The antibody Fv covered a largely helical patch on its target, an RNA polymerase alpha subunit C-terminal domain-containing protein. At the middle of the patch lay a tyrosine flanked by glutamates, with an asparagine one turn away and a histidine on a nearby loop.

Target sequence: MEYEDFLDKLSNPARNALEYEGINNFEKLASLRKKELLSIHGIGPKSLPIVIECLNNVGMKLRE

Starting antibody: VH: QVQLVQSGAEVKKPGASVKVSCKAFGYSFANDLVHWVRQAPGQGLEWVGWIGPNGRTTNYAQKFQGRVTMTRDTSISTAYMELSRLRSDDTAVYYCARLLRLIPLKPEPEYWGQGTMVTVSS VL: DIQMTQSPSSVSASVGDRVTIACRASQSVITGLNWYQQRPGKAPQLLIYAASRLQSGVPSRFSGSGSGTDFTLTINSLQPEDFATYYCQQAYSSTPTFGGGTKLEIK

Predicted complex (target, then binder):
Amino acid sequence: MEYEDFLDKLSNPARNALEYEGINNFEKLASLRKKELLSIHGIGPKSLPIVIECLNNVGMKLRE
Amino acid sequence: QVQLVQSGAEVKKPGASVKVSCKAFGYSFANDLVHWVRQAPGQGLEWVGWIGPNGRTTNYAQKFQGRVTMTRDTSISTAYMELSRLRSDDTAVYYCARLLRLIPLKPEPEYWGQGTMVTVSS
Amino acid sequence: DIQMTQSPSSVSASVGDRVTIACRASQSVITGLNWYQQRPGKAPQLLIYAASRLQSGVPSRFSGSGSGTDFTLTINSLQPEDFATYYCQQAYSSTPTFGGGTKLEIK
């Protein structure tokens, strides 16, 4: 799965939030802890299951 | 030495379009957002929007939705802002910028173009 | 959108004075607040990022404070080169917004 396919699953606010923060690939996304991800303005609780699922699809998870 | 160099001043009539370019030298912004900020004469700074590094994600200020289009060509390190259906209150200096990101919380260089004056007059 | 309100809109002061400029956000931006200086005819220059951190090359007479919604830029011992307009800008949301500006005039 490509990172752009993951971004396409997000709401526009969440997509914009990740792009604005420079989180532009799965490696950078996986470098965040859950709390850090949720602290980003525009990332709401509905985004978290999508992030976890797409990271899992590429063999990654959020940092512990 | 890093520079953002913008296209030259433009004079337009109401209803026309303008396309401003912003070319990076000494720096590739292939992985960075490109912001556009304008300033009407004697007025404050107004954020217009940004375009993401892959050119697919754009985010525009509400007042410009439907009139602004931002594009980029990474092969020549150039970003573009096109504003359509111009009116006299679009008269401003338009800046491109690589603005500081706050995540991770560390300093990165911030770069601004020299500005492009766009004058809209009947 | 997060609205940024600056006060005062202008201030006159003498060389050597201490000047403070206030910025208020319509909602919390935590410490995602930057300060810019703009000299006439020039692009803005970043002074302060993350509410209180000095950008490289900025004189130590500039300082920033605050968090949440209320922020202050302070210039200690005002110098002639500090004649400029100052803007706050929230960088917390993906739709950054600027304050209306404060024009600093030297008496």

Nothing was measured in a lab: the structures were computed, and each effect was judged from the predicted interface. Numbering runs sequentially along each chain, rather than by an antibody scheme. Each step mutated the parent sequence, meaning the best design up to that point.

## Step 1: Heavy-chain T57S

Heavy-chain T57, in CDR-H2, hydrogen-bonded to target R15 and rested against both R15 and E19. With T57S, predicted binding held about steady, and the parent sequence was kept. Serine hydrogen-bonded to both residues. Meanwhile, heavy-chain R56 lost its salt bridge to target D8 but escaped the like charge of R15, so gains and losses may have cancelled.

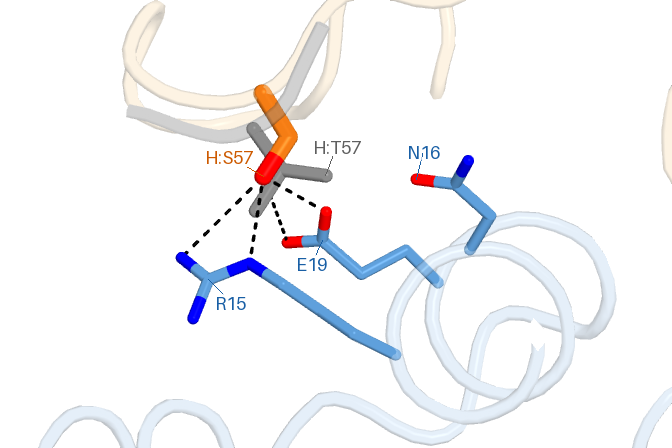
Heavy-chain T57S is shown with the old side chain in gray, the new one in orange, and target R15, N16 and E19 in blue. Only one of the repeated predictions is pictured each time, with dashes for its possible hydrogen bonds; a bond that most other predictions lack is treated as absent in the text.

## Step 2: Heavy-chain W50L and R101H, light-chain P96W

Heavy-chain W50 lay across target N16, E19 and Y20, while R101, in CDR-H3, met target E21 and G22. Light-chain P96, in CDR-L3, also touched Y20. The computed verdict on binding was far worse, and the mutations were dropped. The antibody could not be placed reliably. Shrinking one neighbor of Y20 while enlarging another may have distorted its pocket.

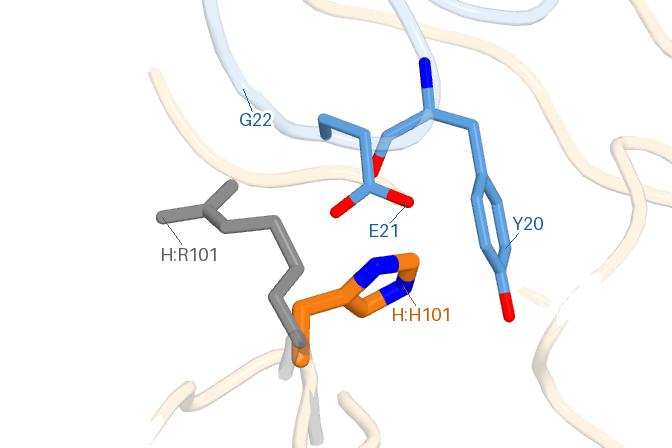
Heavy-chain R101H is overlaid on the parent's pose beside target Y20, E21 and G22.

## Step 3: Light-chain Y92I and S93D

Light-chain Y92 and S93 both leaned on H41, the target's loop histidine. With these mutations in place, predicted binding fell sharply, and the parent sequence stayed. No dependable arrangement emerged. Losing an aromatic ring or bringing negative charge toward a glutamate-bearing surface could each have hurt.

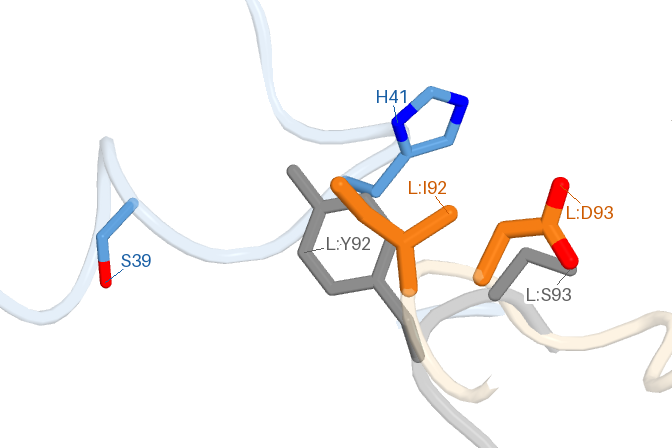
Light-chain Y92I and S93D appear with target S39 and H41.

## Step 4: Heavy-chain W50S, light-chain S93D and S94D

Heavy-chain W50 covered target N16, E19 and Y20. Light-chain S93 touched target H41, and S94 met N16 and Y20. The modelled effect on binding was strongly unfavorable, so nothing was kept. The pose was uncertain, but the mutations plausibly removed a broad packing surface and added carboxylates, which are costly to bury.

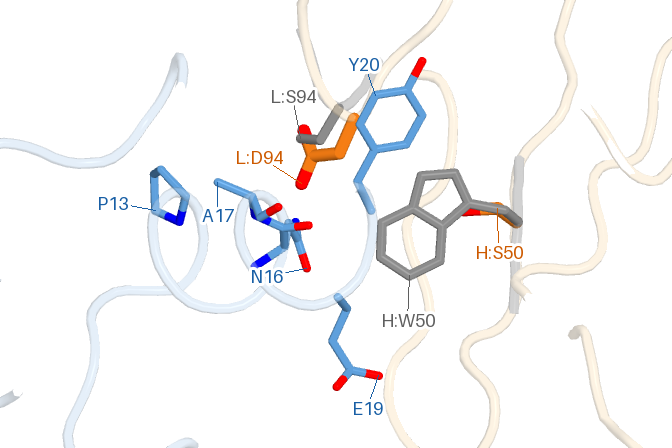
Light-chain S94D and heavy-chain W50S are laid onto the parent's pose near target P13, N16, A17, E19 and Y20.

## Step 5: Heavy-chain T58D, light-chain P96L

Heavy-chain T58 only grazed target N16, whereas light-chain P96 sat against target Y20. With this pair, predicted binding weakened, leaving the parent sequence unchanged. The new contacts were too uncertain to read. Proline's compact ring may have suited the space beside Y20, although the added charge could also have been responsible.

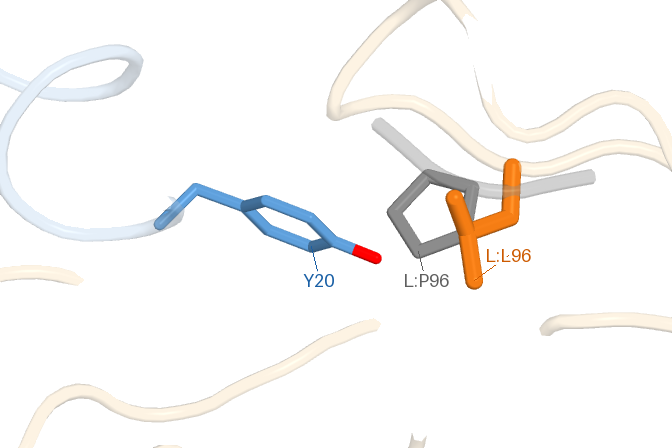
Light-chain P96L is drawn next to target Y20.

## Step 6: Light-chain S94T

Light-chain S94 contacted target N16 and Y20. Binding was predicted to be worse with threonine, and serine stayed. The variant had no trustworthy pose. Threonine branches right beside the backbone, which may have been awkward at this point in the loop.

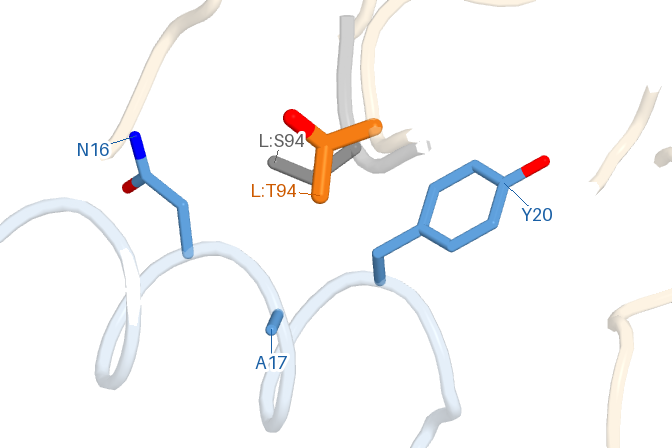
Light-chain S94T is shown with target N16, A17 and Y20.

## Step 7: Light-chain S94E

The same serine, against target N16 and Y20, became glutamate. With S94E in place, computed binding fell, and the mutation was set aside. Glutamate kept that packing and hydrogen-bonded to target H41, while heavy-chain L105 reached target K28. These gains did not explain the decline, though stripping water from a charged group might.

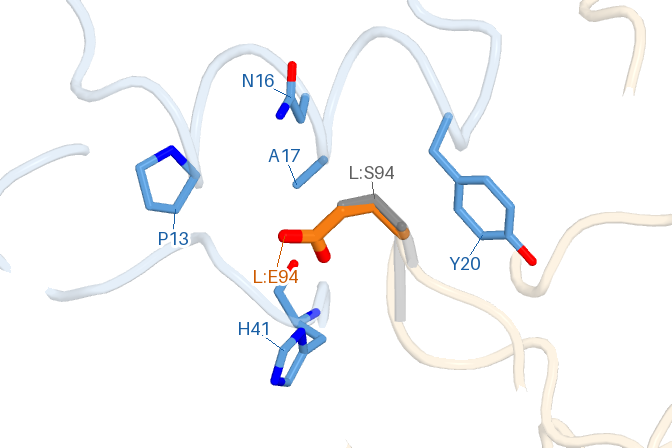
Light-chain S94E appears among target P13, N16, A17, Y20 and H41.

## Step 8: Heavy-chain G52S and I103L

Heavy-chain G52 brushed target E19, and I103, in CDR-H3, lay against target E21. The predicted effect on binding was strongly favorable, and both mutations entered the parent sequence.

S52 still made only glancing contact. L103 kept its packing on E21, added a backbone hydrogen bond to it and reached target I40. Heavy-chain R56 lost both its salt bridge to target D8 and its closeness to R15. Leucine branches farther from the backbone than isoleucine and may have seated the loop better, but neither mutation was tested alone.

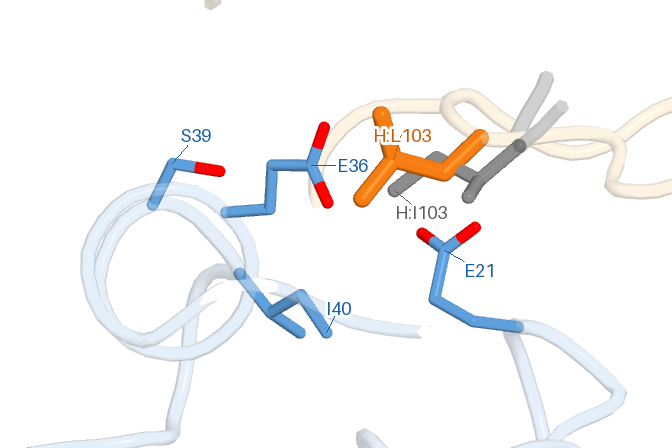
Heavy-chain I103L is drawn with target E21, E36, S39 and I40.

## Step 9: Heavy-chain R101P

Heavy-chain R101 now touched target Y20 and E21 and hydrogen-bonded to the E21 backbone. With R101P, predicted binding improved, and proline was carried forward.

Proline kept the packing without that bond, and heavy-chain T57 lost a hydrogen bond to target E19. However, heavy-chain L102 gained a backbone hydrogen bond to E21. Because proline restricts backbone rotation, it probably helped hold the loop in a shape that let its neighbors bond.

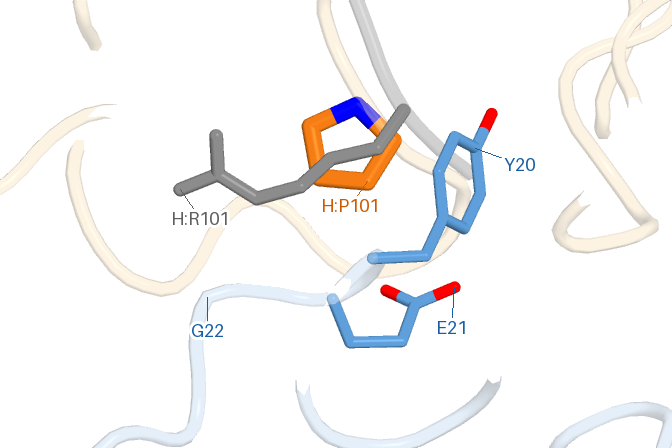
Heavy-chain R101P is shown beside target Y20, E21 and G22.

## Step 10: Heavy-chain H35W and L100M, light-chain Y92T

Heavy-chain H35 pressed on target Y20, which L100 only skimmed, and light-chain Y92 met target H41. The verdict on modelled binding was much worse, so the parent sequence stood.

W35 and T92 kept their partners, while M100 made no consistent contact. Despite new hydrogen bonds elsewhere, heavy-chain L102 lost its bond to target E21, L103 left target I40, and L33 left target E19. A bulky tryptophan beside Y20 may have displaced these loops, though its role was not isolated.

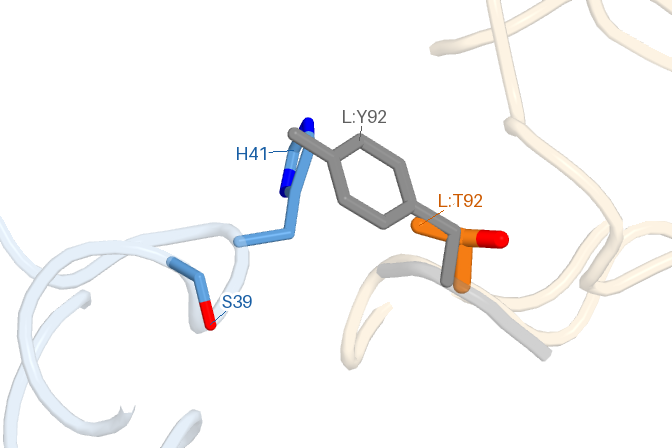
Light-chain Y92T appears with target S39 and H41.

## Step 11: Heavy-chain W50Q, light-chain S94F

Heavy-chain W50 and light-chain S94 shared target N16 and Y20, with W50 also reaching E19. With both mutations in place, predicted binding fell steeply, and neither was retained. The complex could not be modelled with confidence. Every replacement of W50 had accompanied a large loss, suggesting that its ring mattered, although other mutations were always present.

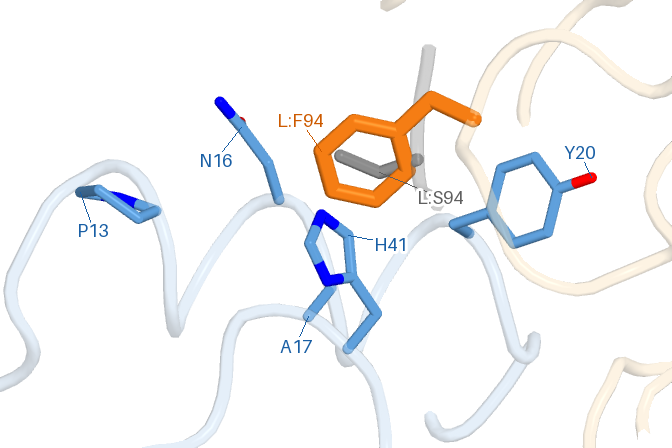
Light-chain S94F is drawn near target P13, N16, A17, Y20 and H41.

## Step 12: Heavy-chain L102F and L105F, light-chain S94Y

Heavy-chain L102 made a backbone hydrogen bond to target E21, L105 had no lasting target contact, and light-chain S94 touched target N16 and Y20. The computed effect on binding was favorable, and all three mutations joined the parent sequence.

F102 kept the bond and added packing against target S39, while F105 remained unengaged. Y94 spread along target P13, N16, A17 and Y20, and heavy-chain T57 regained its hydrogen bond to target E19. Broader aromatic coverage of the helices was a plausible cause, but no single mutation could be credited.

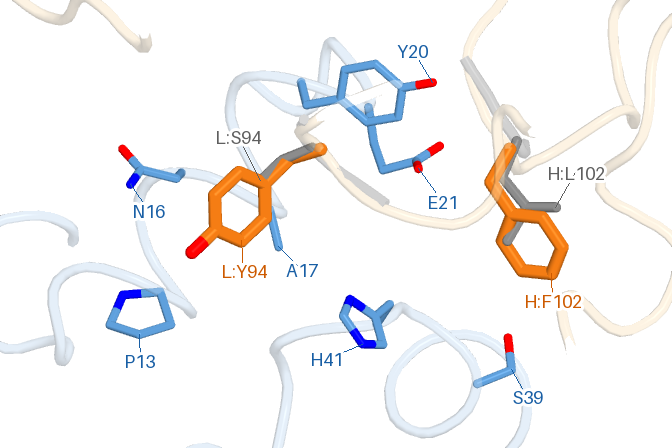
Light-chain S94Y and heavy-chain L102F are shown with target P13, N16, A17, Y20, E21, S39 and H41.

## Step 13: Heavy-chain N59L, light-chain Y92V and Y94L

Heavy-chain N59 scarcely reached target N16. Light-chain Y92 rested on target H41, and Y94 spanned target P13, N16, A17 and Y20. With these mutations, predicted binding weakened greatly, and they were discarded.

L59 had no stable partner, and V92 only brushed Y20 and H41. L94 traded P13 for H41, while heavy-chain W50 lost target E19. The smaller aliphatic side chains may have been poor substitutes for flat rings.

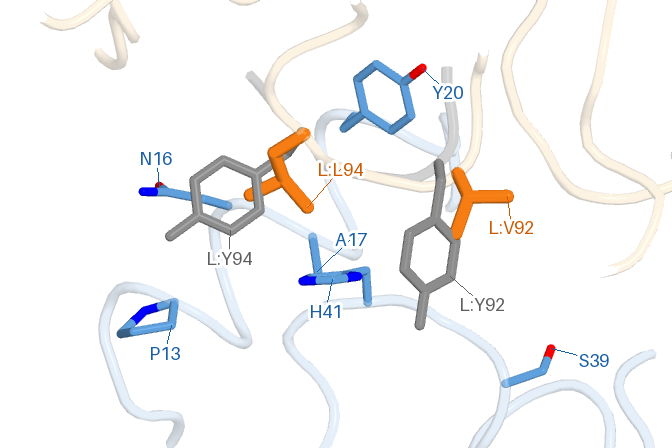
Light-chain Y94L and Y92V appear beside target P13, N16, A17, Y20, S39 and H41.

## Step 14: Heavy-chain L33R

Heavy-chain L33, in CDR-H1, nestled against target E19 and Y20. Binding was computed to be worse with arginine, so leucine remained.

R33 touched Y20 and hydrogen-bonded to its backbone, but formed no salt bridge with E19. Heavy-chain W50 lost target N16, and L103 shifted its packing from target E21 to E36. The long, charged side chain apparently disturbed the surrounding fit more than its new bond could repay.

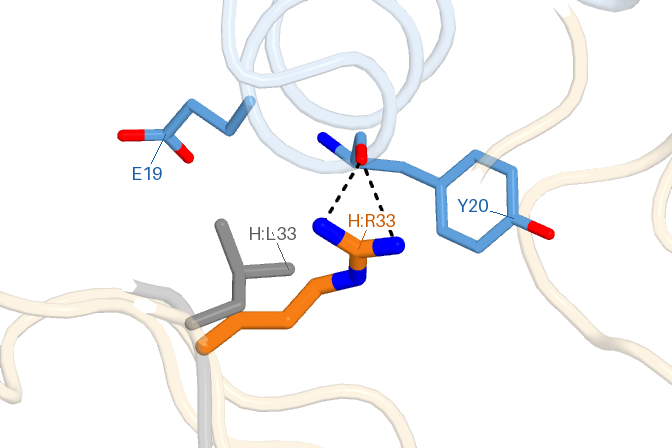
Heavy-chain L33R is drawn with target E19 and Y20.

## Step 15: Heavy-chain P101L, light-chain Y94F and P96N

Heavy-chain P101 touched target Y20 and E21. Light-chain Y94 lay along target P13, N16, A17 and Y20, and P96 also met Y20. With the mutations in place, predicted binding dropped markedly, and the parent sequence was kept.

F94 preserved the tyrosine's contacts, and hydrogen bonds formed from light-chain N96 to Y20 and from heavy-chain N59 to N16. Yet heavy-chain L101 lost Y20, F102 lost target S39, and W50 lost target E19. Removing both prolines may have loosened the loops.

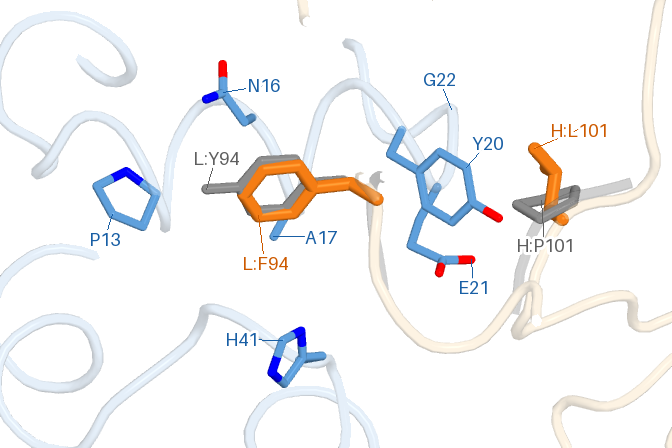
Light-chain Y94F and heavy-chain P101L are shown with target P13, N16, A17, Y20, E21, G22 and H41.

## The resulting design

The best design carried heavy-chain G52S, R101P, L102F, I103L and L105F with light-chain S94Y. It was predicted to bind far better than the start, with a confidently modelled interface.

Final antibody: VH: QVQLVQSGAEVKKPGASVKVSCKAFGYSFANDLVHWVRQAPGQGLEWVGWISPNGRTTNYAQKFQGRVTMTRDTSISTAYMELSRLRSDDTAVYYCARLLPFLPFKPEPEYWGQGTMVTVSS VL: DIQMTQSPSSVSASVGDRVTIACRASQSVITGLNWYQQRPGKAPQLLIYAASRLQSGVPSRFSGSGSGTDFTLTINSLQPEDFATYYCQQAYSYTPTFGGGTKLEIK

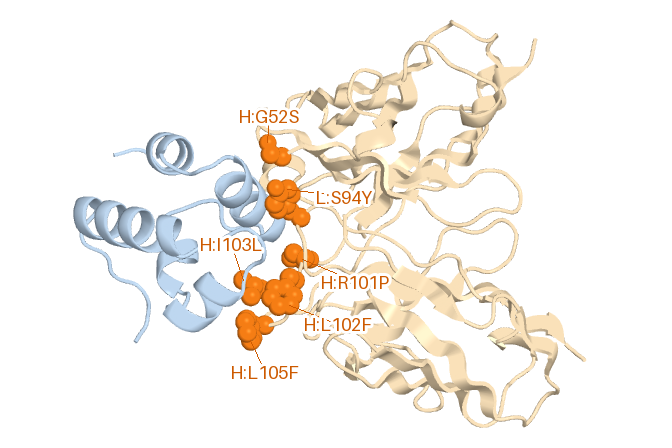
The whole final complex shows the target in pale blue, the antibody in pale orange, and side chains that differ from the start as orange spheres.

The predictions favored a close-fitting enclosure around target Y20, built from heavy-chain L33, H35 and the broad ring of W50, with compact prolines at heavy-chain 101 and light-chain 96 and a backbone hydrogen bond from light-chain A91. They favored a CDR-H3 that made backbone hydrogen bonds to target E21 while hydrophobic F102 and L103 covered target S39 and I40. On the light chain, the preferred design placed Y94 along the target helix, and Y92 and S93 against target H41.

The clearest things to avoid, because they were tested alone, were arginine at heavy-chain 33 and threonine or glutamate at light-chain 94. Combinations that replaced heavy-chain W50, light-chain Y92 or light-chain P96 also consistently lowered predicted binding. Extra hydrogen bonds did not rescue variants that lost the surrounding packing.